Designing a nanobody against a Methanosarcina protein adenylyltransferase

A methionine at the very start of the chain marks this site on the target, a protein adenylyltransferase from Methanosarcina. Around it, helices and loops present both charged and hydrophobic side chains to the binder, a nanobody.

Target sequence: MQTAEEREELFRKISSFLKKYGATRVSIFGSYVRGEEKPESDIDVLVEFADRKSLLTLVNIELELSDYLGIKVDLLTEKSISPYLIDGIKKEAKVISE

Starting binder: QVQLQESGGGLVQAGGSLRLSCTVSGRTSDNRLMGWFRQAAGKGREFVAAMNWRSGITYHTDSVKGRFTISKDSAKNTMYLQMNSLKPEDTAVYYCAHRYDGRITSNEDLYDNWGQGTQVTVSS

In silico complex, binder last:
């Protein structure tokens, strides 16, 4: 598990990275929000971009961010999430940049 | 070949502090994983902490969280483990470990290279 300070630094690096690609809002959800993460846990990121990104571009951003952090990133947009799940995710999500 | 040299172990009173060093030599990448493990007498080797070298993102096992801090000096290719508020149960041989893959893991089997270990003894 990470300390609160380590988690904040991780979140800062994620938001800084994604803002370089035009992210307008970045949120974390899942195990890292609940403090249940393990060393091998994915980090779940909900991102909004000013401009629409192609699927290939989103995959490349996700892979570059994962490589940079050393943690697997699941990068999601609201459009990529089932309408049956999005409300629950947004309720749990912690906004880390906007 | 990657080689690791630990130093800084010793005998310390409970509540005291100690800083371990691990110097890396040989060819490796900036996107590597560096880790600390420890092994108490009669027990298996357990994960203590790890750091992705490029990003500086760190992870500590629960029992040392808030007491141990992993850090680096990139110019010296050296990783540190600052150990504060030491307890007798922290007594162990401490190992530095290196993995070419920067993906954070607590699984010792995934680390590629190991140091010889340095003894830390915490007396009450």
């Amino acid at each position: 598990m990470q300390t609160a300070e380590e988690r904040e630094e991780l979140f800062r690096k994620i938001s800084s990275f994604l803002k370089k690609y035009g992210a307008t809002r970045v949120s974390i959800f899942g195990s890292y929000v609940r403090g249940e993460e393990k060393p091998e846990s994915d980090i779940d990121v909900l991102v909004e971009f000013a401009d629409r990104k192609s699927l290939l571009t989103l995959v490349n951003i996700e892979l570059e961010l994962s490589d940079y952090l050393g943690i697997k990133v699941d990068l999601l947009t609201e459009k990529s999430i089932s309408p049956y799940l999005i409300d629950g995710i947004k309720k749990e999500a912690k906004v880390i940049s906007e | 070949q990657v080689q690791l040299q630990e130093s800084g172990g010793g005998l310390v009173q409970a509540g005291g502090s100690l800083r371990l060093s691990c110097t890396v030599s040989g060819r490796t990448s900036d996107n590597r994983l560096m880790g600390w493990f420890r092994q108490a007498a009669g027990k298996g080797r357990e994960f203590v902490a790890a750091m992705n070298w490029r990003s500086g993102i760190t992870y500590h096992t629960d029992s040392v969280k808030g007491r141990f801090t992993i850090s680096k000096d990139s110019a010296k290719n050296t990783m540190y483990l600052q150990m504060n508020s030491l307890k007798p149960e922290d007594t162990a041989v401490y190992y530095c470990a290196h993995r070419y893959d920067g993906r954070i893991t607590s699984n010792e089997d995934l680390y590629d290279n190991w140091g010889q270990g340095t003894q830390v003894t915490v007396s009450s």

All structures and outcomes here are computed predictions, not laboratory measurements. Each design is made from, and compared with, the best so far, called the template. Mutations are always in the binder, and numbering is sequential along each chain.

1. G102 in CDR3 only grazes target G70. How does G102V stack up against the template? Prediction: Far behind it. No reliable binding pose emerges. The loop may need glycine's flexibility or lack room for a branched side chain.

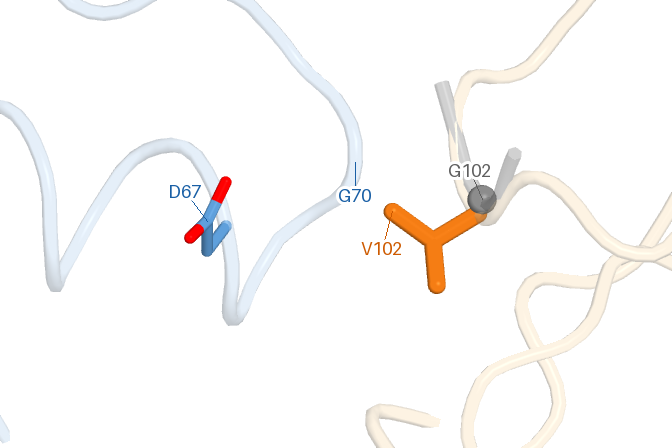
G102V near target D67 and G70, with the old residue gray, the new one orange and target residues blue. The close-ups each come from a single predicted structure, whose polar contacts are dashed; the text goes by what most predictions agree on, which may be fewer bonds.

2. N31 in CDR1 hydrogen-bonds to target D67, and T58 in CDR2 to target Q2 and E6. Do N31D and T58A leave binding better or worse? Prediction: Neither; it looks about equal, and the template stays. A58 keeps its backbone bond to Q2, but these positions lose their bonds to D67 and E6, which therefore seem dispensable.

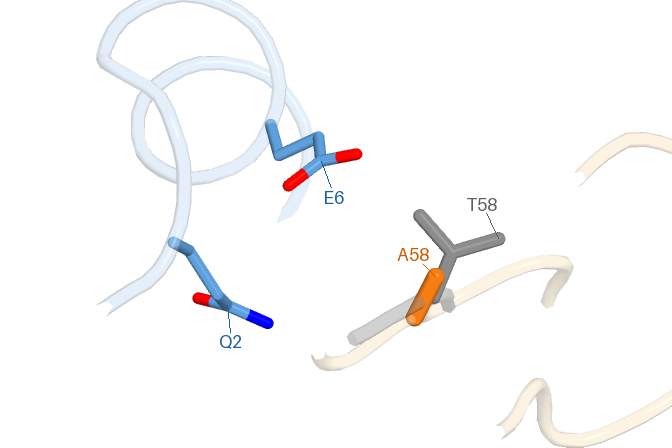
T58A beside target Q2 and E6.

3. N31 hydrogen-bonds to target D67, R54 in CDR2 forms a salt bridge with it, and I57 rests against target L10, K13 and L69. Do N31T, R54K and I57P reduce binding? Prediction: Yes, greatly. The binder has no convincing placement. Proline could distort CDR2 while removing hydrophobic contact, though its effect is not isolated.

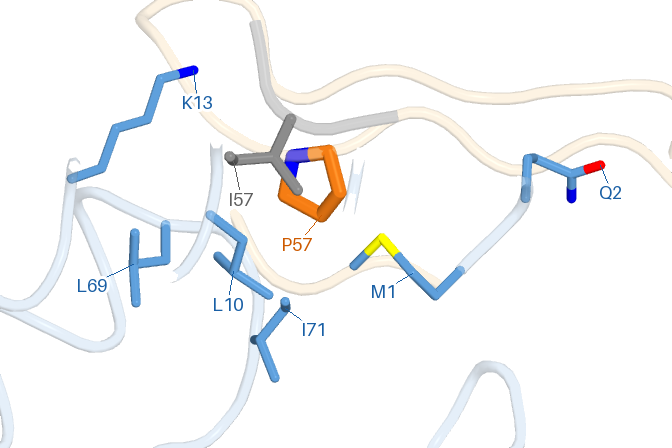
I57P among target residues including L10, K13, L69 and I71.

4. R54 pairs with target D67, T58 bonds to target Q2 and E6, and S106 in CDR3 touches target P39 and hydrogen-bonds to E40. Do R54Y, T58A and S106Q tighten binding? Prediction: No, it is far weaker. The pose is uncertain. Since design 2 tolerates T58A, the lost charge or bulkier glutamine is the likelier cause.

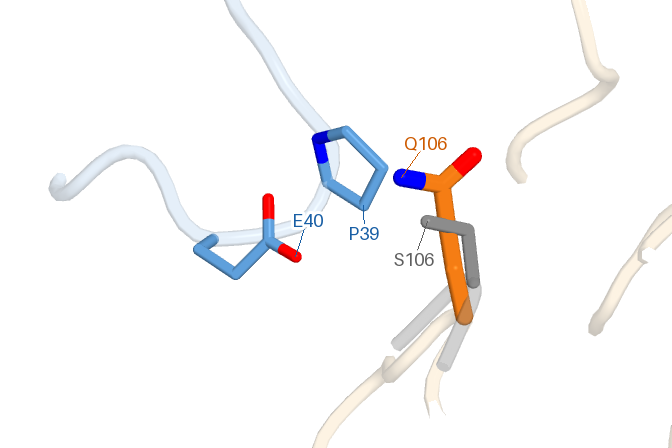
S106Q beside target P39 and E40.

5. N31 bonds to target D67, while R103 in CDR3 lies against target G70. What is the expected effect of N31D with R103G? Prediction: Greatly diminished binding. No dependable complex forms. Design 2 tolerates N31D, so suspicion falls on R103G, which removes a long side chain and may loosen the loop.

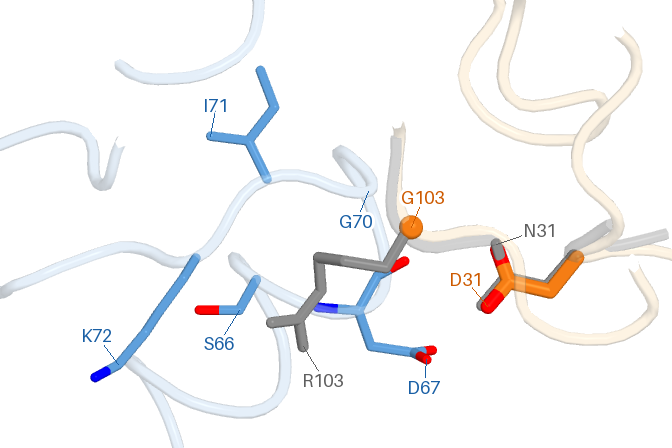
R103G and N31D laid onto the template's pose, near target D67, G70, I71 and K72.

6. Y59 in CDR2 touches target M1, Q2, K38 and P39 and hydrogen-bonds to the backbone of E37. True or false: Y59F costs some binding? Prediction: False; it gains a great deal and becomes the template. F59 trades the hydrogen bond for added packing against target Y32, E37 and I71. Without its hydroxyl, the ring probably settles more fully into this partly hydrophobic pocket.

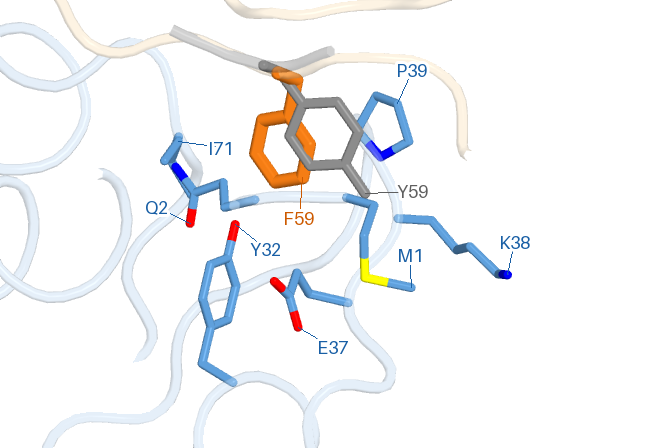
Y59F among target M1, Q2, Y32, E37, K38, P39 and I71.

7. S106 sits against target P39 and hydrogen-bonds to E40. How does S106T compare with the template? Prediction: Behind it. T106 keeps those contacts, but binder F59 loses target E37 and K38, and binder R103 loses target I71. The extra methyl may shift the fit in this particular template.

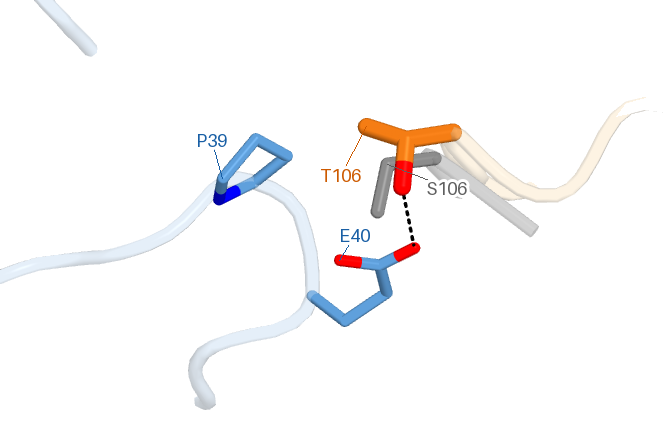
S106T beside target P39 and E40.

8. The hydroxyls of T58 and S106 bond to target E6 and E40, respectively. Is binding better or worse with T58N and S106Q? Prediction: Worse. Both side-chain bonds disappear, while the backbone bonds persist. Design 2 tolerates losing the E6 bond, so the E40 bond may matter more.

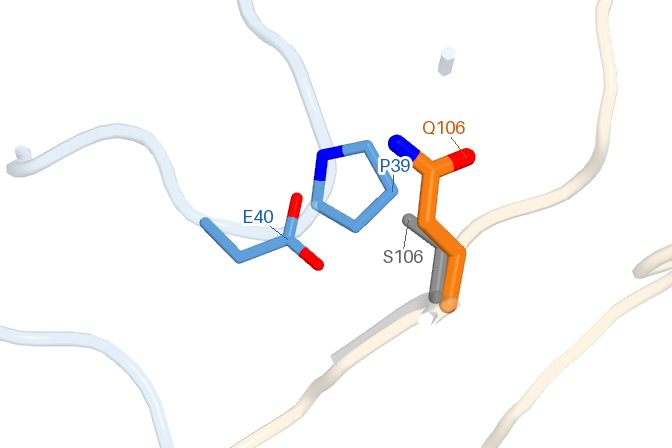
S106Q next to target P39 and E40.

9. N52 in CDR2 brushes target Y68, L69 and G70, and S106 holds target P39 and E40. Do N52R and S106I reduce binding? Prediction: Yes, sharply. No trustworthy pose remains. Isoleucine cannot replace serine's side-chain hydrogen bond, and arginine may fit poorly, but their effects cannot be separated.

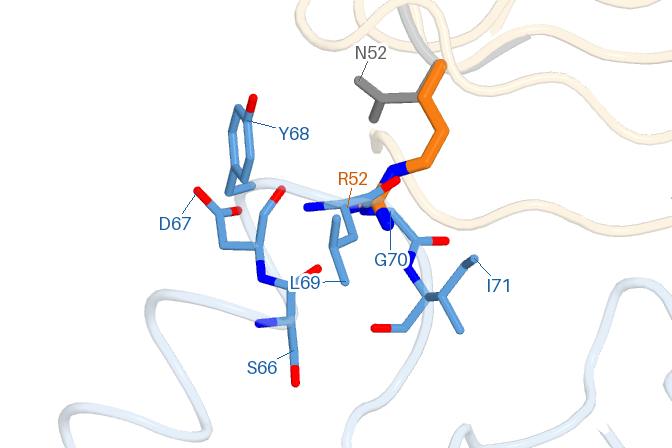
N52R laid onto the template's pose, near target S66 through I71.

10. L110 in CDR3 has no lasting contact with the target. Does the L110E design bind more tightly? Prediction: No, binding is essentially unchanged, and the template stays. Glutamate makes no steady contact either, which probably explains the tolerance.

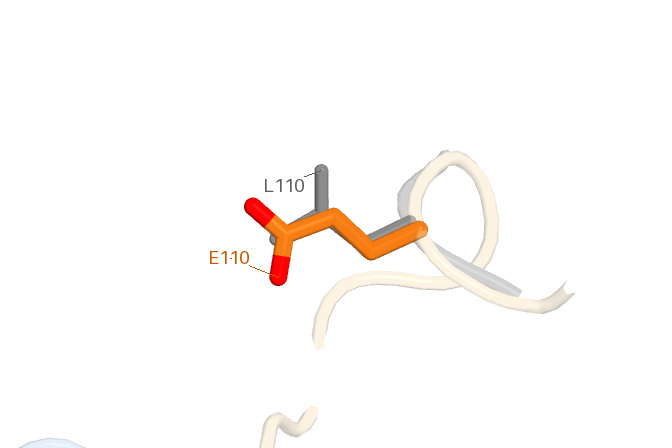
L110E, with no target residue close enough to draw.

11. N52 lightly touches target Y68, L69 and G70, while I104 in CDR3 meets target P39 and shares a backbone hydrogen bond with G70. What should N52W and I104M do to binding? Prediction: Enhance it, giving a new template. W52 covers target L69 and G70 and hydrogen-bonds to the backbones of D67 and Y68, while M104 keeps isoleucine's contacts. Target D67 exchanges binder N31 and R54 for a salt bridge with binder R103. The large indole plausibly fills unused space, although neither mutation is tested alone.

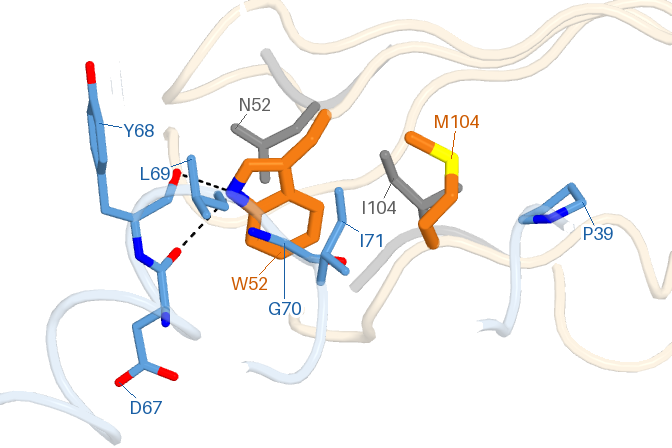
I104M and N52W with target P39 and D67 through I71.

12. W52 lies along target D67 through G70, R54 touches target Y68, and F59 occupies its pocket. True or false: W52S, R54G and F59Y together cost binding? Prediction: True, much is lost. S52 only skims target L69 and G70, and G54 has no steady contact. Y59 bonds to the backbones of target M1 and K38 but leaves Y32 and I71. Lost packing at all three positions may contribute.

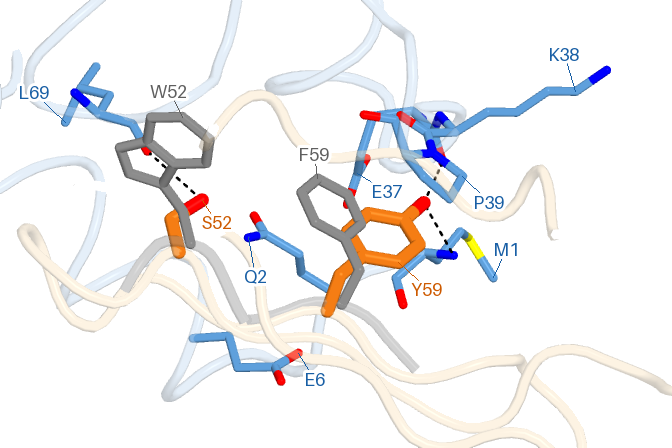
F59Y and W52S with target residues including M1, K38, P39 and L69.

13. N31 now just grazes target D67, while F59's neighbors include target Y32, P39 and I71. Where does N31D with F59Y stand against the template? Prediction: Far behind it. The binder's placement is unresolved, but designs 2 and 6 suggest that the restored hydroxyl is the main problem.

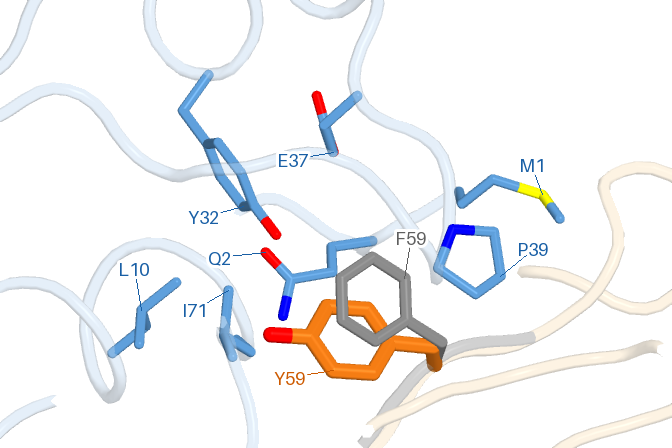
F59Y laid onto the template's pose, near target M1, Y32, P39 and I71.

14. G56 in CDR2 makes no steady contact, and T58 bonds to target Q2 and E6. Do G56A and T58R leave binding better or worse? Prediction: Better, and both enter the template. R58 keeps the backbone bond to Q2 and forms salt bridges with target E6 and E9. Matching this acidic helix with a positive charge is the likely benefit, though A56, still without steady contact, could help shape the loop.

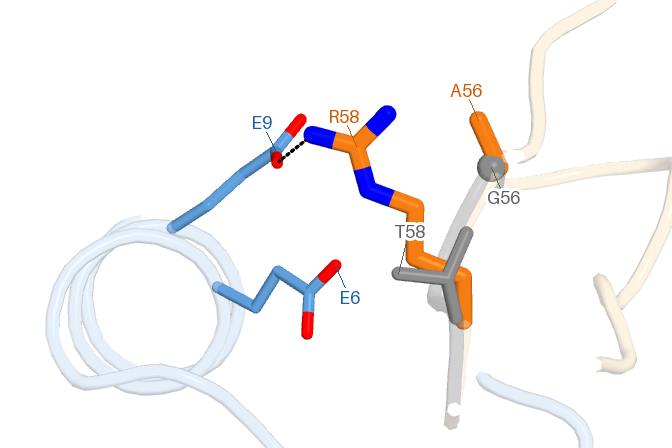
T58R and G56A with target E6 and E9.

15. L33 in CDR1 and Y100 in CDR3 lack steady target contacts, while S106 engages target P39 and E40. Do L33S, Y100P and S106T reduce binding? Prediction: No, they increase it, and this becomes the template. T106 keeps serine's contacts and adds packing against target M1 and E40. Binder R32 and R54 gain salt bridges to target D67, and binder F47 reaches M1. Binder M104 loses target P39 and its backbone bond to G70, and binder F59 loses target E37. Because S106T alone is unfavorable in design 7, its companions or the intervening mutations may reshape the loops to accommodate it.

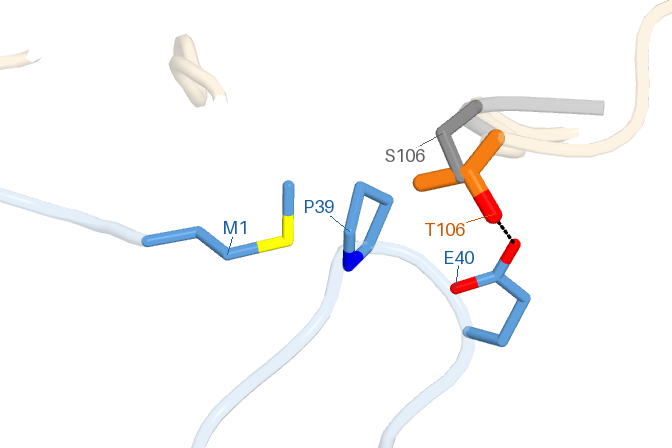
S106T with target M1, P39 and E40.

16. F59 fills the pocket by target Y32 and I71, and R103 runs along target G70, I71 and K72. Do F59N and R103S make binding tighter? Prediction: No, much weaker. No credible pose is found. Both mutations substitute small polar side chains, probably sacrificing packing in two places.

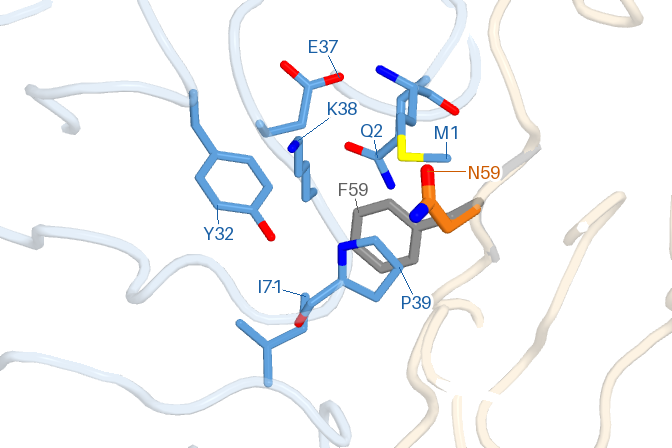
F59N laid onto the template's pose, near target M1, Y32, P39 and I71.

17. R54 forms a salt bridge with target D67 and touches Y68, while F59 contacts target M1, Q2, Y32, K38, P39 and I71. What effect is expected from R54H and F59Y? Prediction: Greatly diminished binding, so the template stays. H54 keeps Y68, but D67 loses its bridges to binder positions 54 and 32. Y59 again misses Y32 and I71. Both the lost charge pairing and the poorer pocket fit probably count.

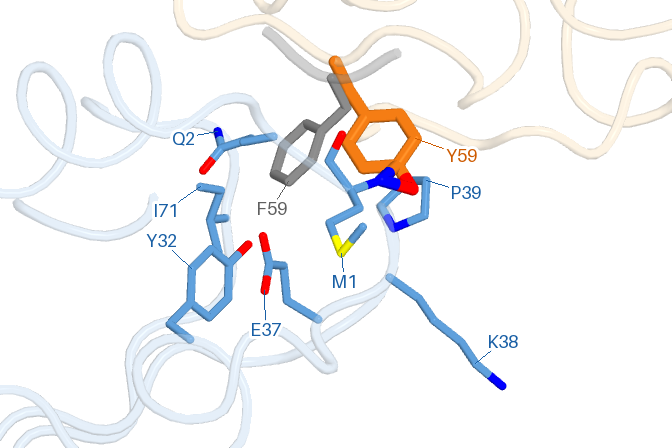
F59Y among target M1, Q2, Y32, E37, K38, P39 and I71.

The best overall is design 15, predicted to bind far better than the start, with a confidently modelled interface. It carries L33S, N52W, G56A, T58R, Y59F, Y100P, I104M and S106T.

Final binder: QVQLQESGGGLVQAGGSLRLSCTVSGRTSDNRSMGWFRQAAGKGREFVAAMWWRSAIRFHTDSVKGRFTISKDSAKNTMYLQMNSLKPEDTAVYYCAHRPDGRMTTNEDLYDNWGQGTQVTVSS

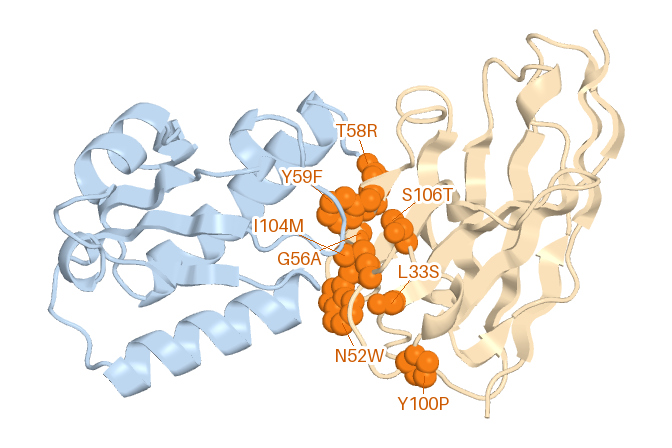
The whole final complex, with the target pale blue, the binder pale orange and side chains that differ from the start as orange spheres.

What does this target want from a binder? The predictions most clearly favor phenylalanine at binder position 59, reaching target Y32 and I71. They also favor hydrophobic bulk against target L69, supplied by binder W52 and I57. Positive charges suit the acidic patches, with binder R58 facing target E6 and binder R32 and R54 facing target D67. In CDR3, they favor the long R103 along target G70 through K72, and small hydroxyl-bearing side chains at 105 and 106 for target E40. Whether serine or threonine suits 106 seems to depend on context.

The predictions argue against tyrosine at 59 and valine at 102. Less certainly, because the mutations come in groups, they also disfavor asparagine at 59, proline at 57, replacing arginine at 54 or 103, and glutamine or isoleucine at 106.